Interviewer: What is the target?

Designer: ThiS, a small bacterial sulfur carrier in thiamine biosynthesis. The site covers several strands, neighbouring loops, the edge of a helix and the C-terminal tail.

Interviewer: The target's sequence is: MIIVVNGKEVETSETGISIMGFINSKGLCPEQVVVEHNGQVVECEQWEQIKLQDNDHLEVLRFVGGG

The starting design, a 94-residue minibinder, is: SPLRIAKILMMVFKAVQREAEKLNVSYNDMAQIFHNILKAALNGDEARVEELAGDDPDLRRFVEKLEAENLSKAELEIIVSIVSPGIFGPPDLQ

This is the structural model for those sequences.
Amino acid sequence: MIIVVNGKEVETSETGISIMGFINSKGLCPEQVVVEHNGQVVECEQWEQIKLQDNDHLEVLRFVGGG
Amino acid sequence: SPLRIAKILMMVFKAVQREAEKLNVSYNDMAQIFHNILKAALNGDEARVEELAGDDPDLRRFVEKLEAENLSKAELEIIVSIVSPGIFGPPDLQ
């Protein structure tokens, strides 16, 4: 499966990986990341239910905050 | 609201990425420019905002989108504090 993350193609080895699964696989802290899926900002409470599909577009932004 | 702040941060992030790529400069150097624009907007310094945007239609469109959001001063303070080099940007994706 190939998705576009921050404008670059990324090959995933796992079919049906969720947004949460993807974020965790990259070692990112969900509390410090903003995700936009196909033009929609999605809150972390939604990430486990959203399964990535071929040619999906993610914008992933990390910020270092307090907390 | 946290969702409103997240949407604004994403808008800024995408604008910084696109502009940095267009001008062939580092993300962090471009993030500094956007920080300066946002800070000028927070201070009500419209002349400075126009000076920083210059003749760049993409920066001018960003400023228009930012104004259309009608952010409170408190919201804009939060955005300015986060949008800075080394604090805000693309993660290291392996």

What kind of evidence do we have?

Designer: All structures and binding changes here are a model's predictions, not experimental observations.

Interviewer: The first variant is L3->I + L9->V + F88->N. What do those binder residues touch?

Designer: L3 rests on the target's E43, while L9 grazes its L61 and F88 packs against it. The predicted loss is large, and the model cannot place the binder with confidence. Removing hydrophobic cover from L61 may contribute, but the three effects cannot be separated.

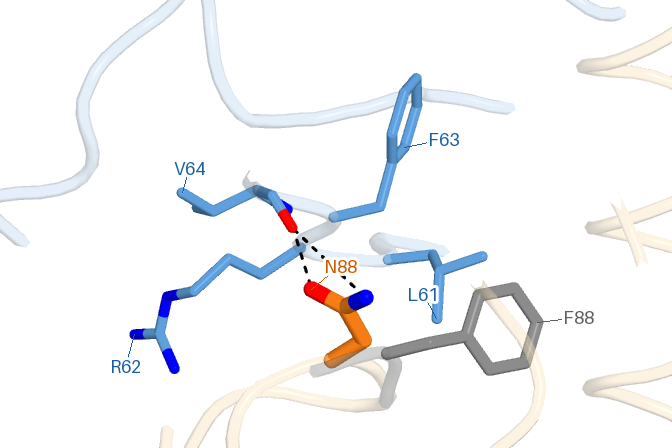
F88->N beside target residues L61, R62, F63 and V64, with the old side chain gray, the new one orange and the target blue. In every panel, a dashed line is a polar contact in that particular model; some don't hold up in repeat predictions, and the text doesn't count them.

Interviewer: What about E19->D, in the binder's first helix?

Designer: E19 has no lasting contact with the target, and predicted affinity is essentially unchanged. The shorter aspartate makes none either. The starting sequence remains the working design.

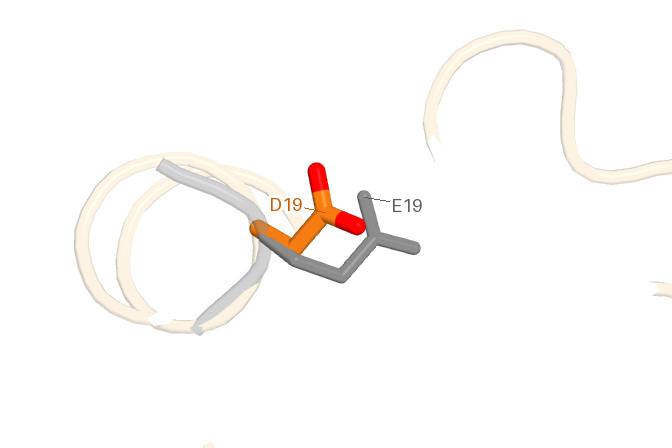
E19->D, with no target residue near enough to draw.

Interviewer: And Q17->R + K65->R + S81->A?

Designer: Q17, in the first helix, hydrogen-bonds to the target's E59; the other two make no steady contact. This variant is predicted to strengthen binding and becomes the working design. R17 forms a salt bridge with E59, packs against the target's N6 and hydrogen-bonds to its backbone, while R65 and A81 stay unengaged. The charge pair is a plausible cause, though it is not isolated.

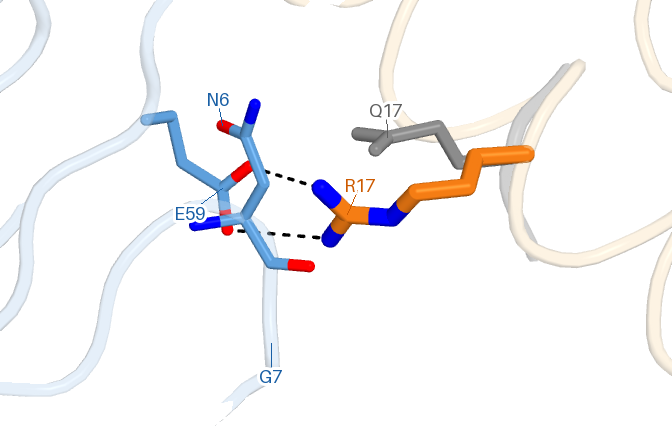
Q17->R near target residues N6, G7 and E59.

Interviewer: What does M11->L do?

Designer: M11 lies in the first helix without a stable target contact. The substitution is predicted to be harmless but no help, so it is left out. Leucine also stays off the target, although binder I87 loses its packing against the target's V64.

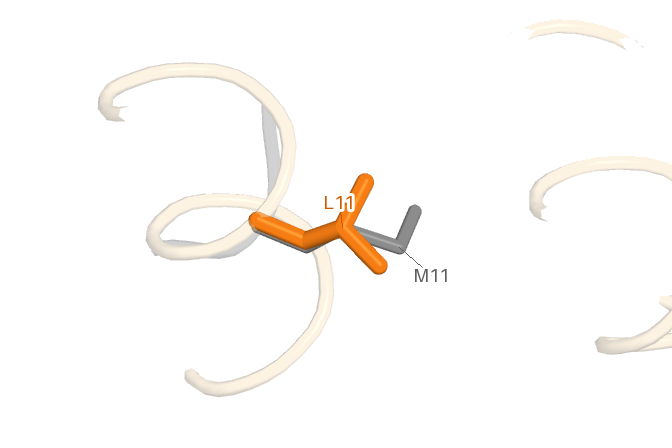
M11->L, with no target residue close enough to show.

Interviewer: Next comes K14->F + R17->Y + I82->L.

Designer: Binder K14 and R17 form salt bridges with the target's E36 and E59 respectively, and I82, in the fifth helix, lies against its F63. Predicted affinity decreases sharply. F14 rests on both glutamates, Y17 loses steady contact, and L82 touches the target's F63 and G65. Removing both positive charges opposite an acidic patch is a likely cost.

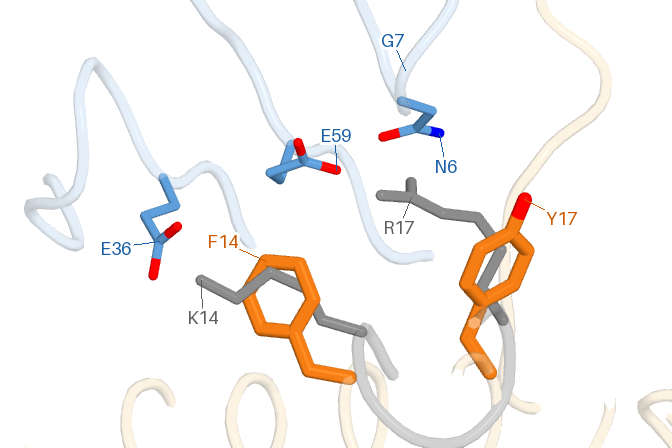
K14->F + R17->Y with target residues N6, G7, E36 and E59.

Interviewer: How does A6->Q fare?

Designer: A6, early in the first helix, sits against the target's V34. There is a predicted gain, and Q6 joins the working design. It touches the same valine, so the contacts offer no clear explanation; perhaps the longer side chain fills the space better.

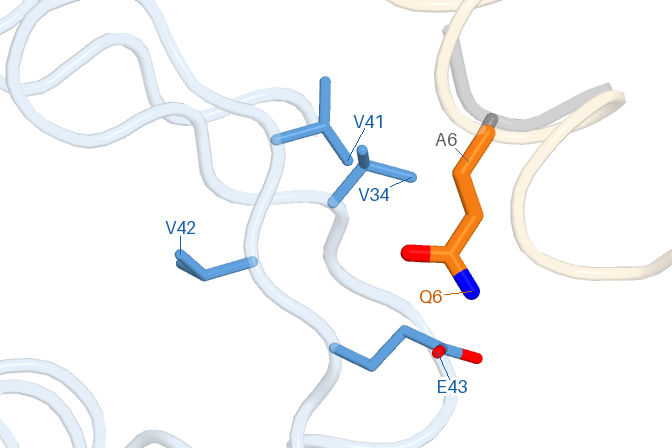
A6->Q near target residues V34, V41, V42 and E43.

Interviewer: What happens with F13->Y?

Designer: F13 reaches from the first helix to the target's N6, V60 and L61. The substitution is predicted to be harmful. Tyrosine retains only L61, and binder K14 stops packing against the target's E59. The added hydroxyl may not fit a spot that suits a plain phenyl ring.

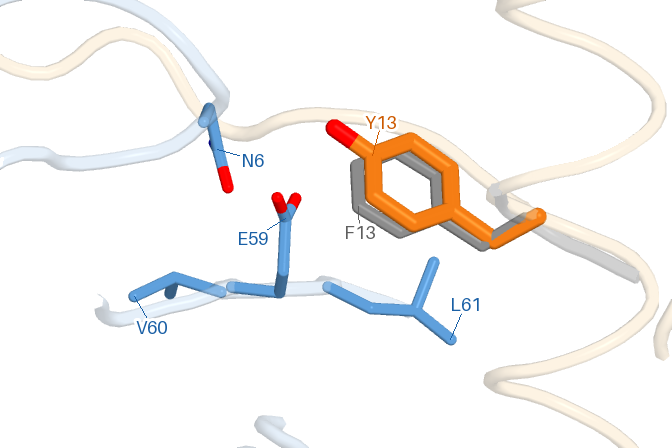
F13->Y with target residues N6, E59, V60 and L61.

Interviewer: Take R17->I + G89->N + Q94->R.

Designer: R17 engages the target's E59 and N6. In the binder's final loop, G89 shares a backbone hydrogen bond with the target's R62, and Q94 has no steady partner. Together the substitutions give a predicted loss. N89 keeps its backbone bond and adds another hydrogen bond to R62, and R94 brushes the target's K26, but I17 loses contact. The missing salt bridge may outweigh those additions.

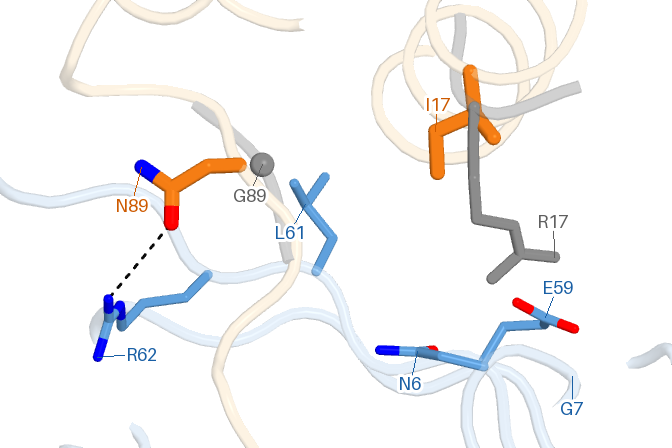
G89->N + R17->I near target residues N6, E59, L61 and R62.

Interviewer: And I87->G, in that same loop?

Designer: I87 is linked backbone to backbone with the target's V64, and in the starting design also packs against it. Predicted affinity increases, so G87 enters the working design. The hydrogen bond survives without a side chain, though binder R17 stops packing on the target's N6. Glycine's flexibility may let the loop settle more comfortably along the target.

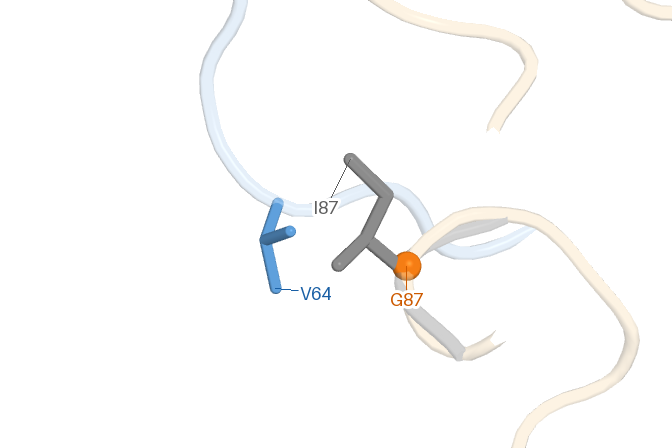
I87->G beside target residue V64.

Interviewer: What about F13->L?

Designer: In the current working design, F13 contacts the target's N6 and L61. Leucine is predicted to weaken binding greatly. It touches only L61, which binder P91 now meets too. Hydrophobicity alone seems insufficient; the ring's shape and reach probably matter.

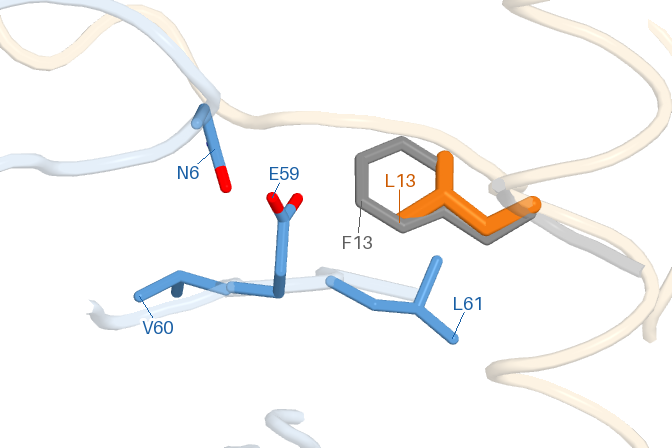
F13->L with target residues N6, E59, V60 and L61.

Interviewer: Then there is K7->R + M10->L + F88->Y.

Designer: Binder K7 lies against the target's V41, M10 spans its V34, V35, E36, V41 and E59, and F88 covers its L61. The result is a large predicted loss. R7 scarcely reaches V41, and Y88 stays on L61. L10 keeps V34 and E36 and adds L61, but gives up the rest. Branched leucine may not follow this surface as flexible methionine does, though any of the three could contribute.

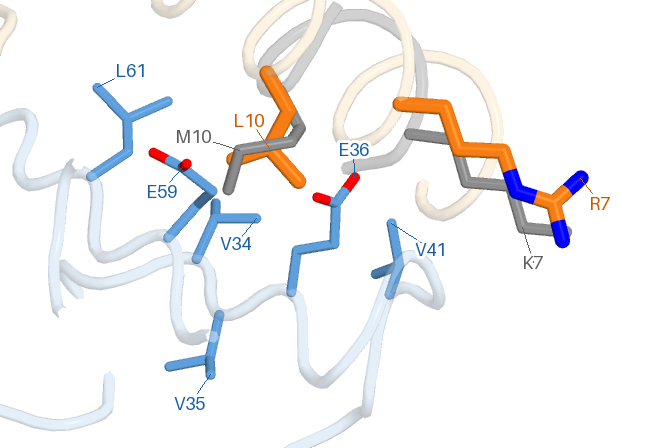
M10->L + K7->R with target residues V34, V35, E36, V41, E59 and L61.

Interviewer: How about F13->D?

Designer: This again replaces the ring touching the target's N6 and L61, and predicted affinity decreases. Aspartate holds only L61, and binder M10 loses the target's V35. Every replacement tried here drops N6, suggesting that phenylalanine's particular fit matters. The contacts do not explain why aspartate costs less than leucine.

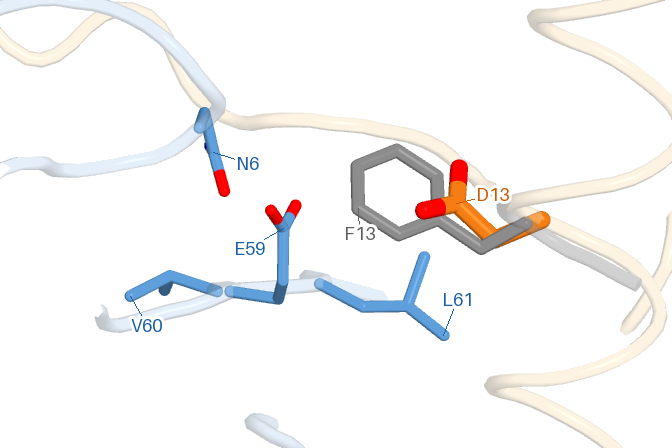
F13->D with target residues N6, E59, V60 and L61.

Interviewer: What does P91->N do?

Designer: P91, in the final loop, nestles against the target's L28, V60 and R62. The substitution is predicted to be very harmful. Asparagine makes no lasting contact, although binder L93 picks up V60. Proline probably both fills this largely nonpolar spot and steadies the loop.

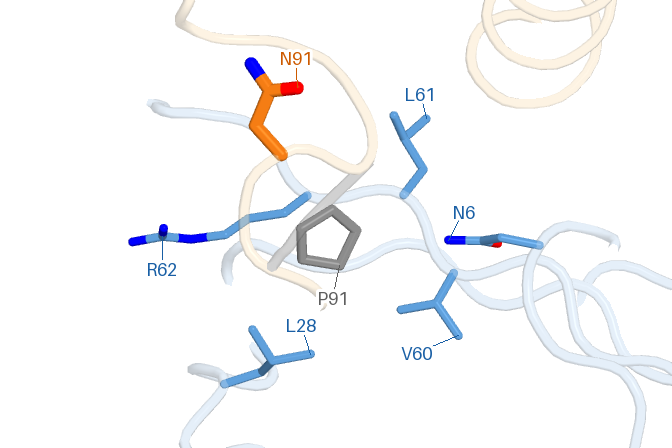
P91->N with target residues N6, L28, V60, L61 and R62.

Interviewer: And P91->Q?

Designer: Replacing the same proline, with its contacts to L28, V60 and R62, again brings a large predicted loss. Glutamine retains L28 and R62 and gains a hydrogen bond, involving backbone, with the target's N6. However, it loses V60, while binder M10 and F13 each shed a contact. Neither amide appears to reproduce proline's compact, rigid shape.

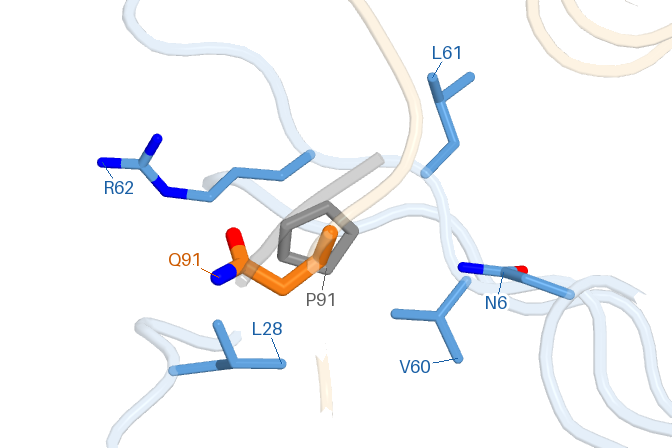
P91->Q with target residues N6, L28, V60, L61 and R62.

Interviewer: What about A81->S, restoring the original residue?

Designer: A81, in the fifth helix, only skims the target's G67. Predicted affinity stays about level, and the working design keeps alanine. Serine skims G67 too, suggesting that S81->A contributed little to the earlier predicted gain.

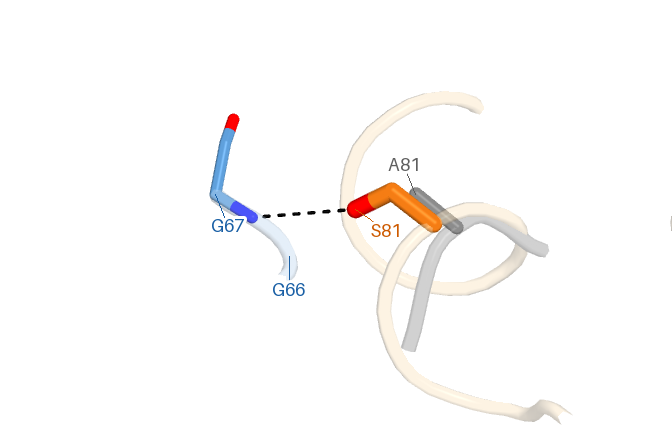
A81->S near target residues G66 and G67.

Interviewer: And F88->Y by itself?

Designer: F88 packs from the final loop onto the target's L61. Tyrosine is predicted to weaken binding. It still touches L61, and binder R17 even regains contacts with the target's N6, so the contacts do not account for the loss. The hydroxyl may be unwelcome in nonpolar surroundings. The predicted loss was larger with K7->R + M10->L included, suggesting that at least one of those also hurts.

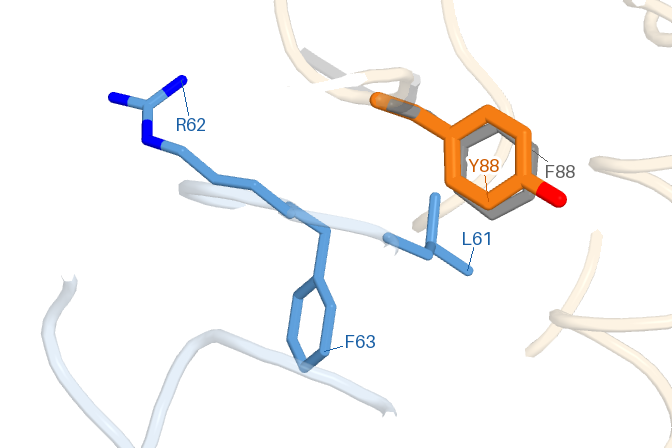
F88->Y with target residues L61, R62 and F63.

Interviewer: Which design comes out best overall?

Designer: The one carrying A6->Q + Q17->R + K65->R + S81->A + I87->G. It shows a large predicted gain over the start, with a confidently modelled interface.

Its sequence is: SPLRIQKILMMVFKAVRREAEKLNVSYNDMAQIFHNILKAALNGDEARVEELAGDDPDLRRFVERLEAENLSKAELEIIVAIVSPGGFGPPDLQ

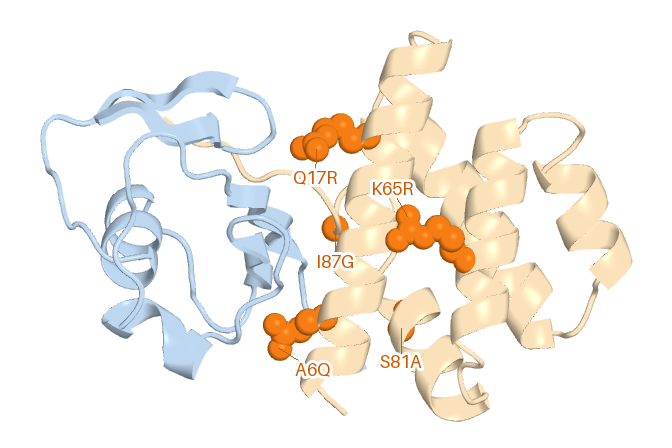
The final complex, with the target pale blue, the binder pale orange and side chains that differ from the start as orange spheres.

Interviewer: So what does this target want from a binder?

Designer: The predictions favor a helix and a loop working together. On the binder's helix, they favor phenylalanine at 13 against the target's N6 and L61, and glutamine over alanine at 6 against its V34. Methionine at 10 and the positive K14 and R17, opposite the target's E36 and E59, also look valuable, although those positions changed only in combinations.

In the binder's loop, they favor glycine at 87, phenylalanine at 88 on the target's L61, and proline at 91 against its L28, V60 and R62. Binder G87 and G89 supply backbone hydrogen bonds to the target's V64 and R62.

The predictions argue against adding a hydroxyl to either phenylalanine, shrinking F13, replacing P91 with an amide, or trading the salt bridges for uncharged bulk. Conservative substitutions at binder positions 11, 19 and 81 make little predicted difference.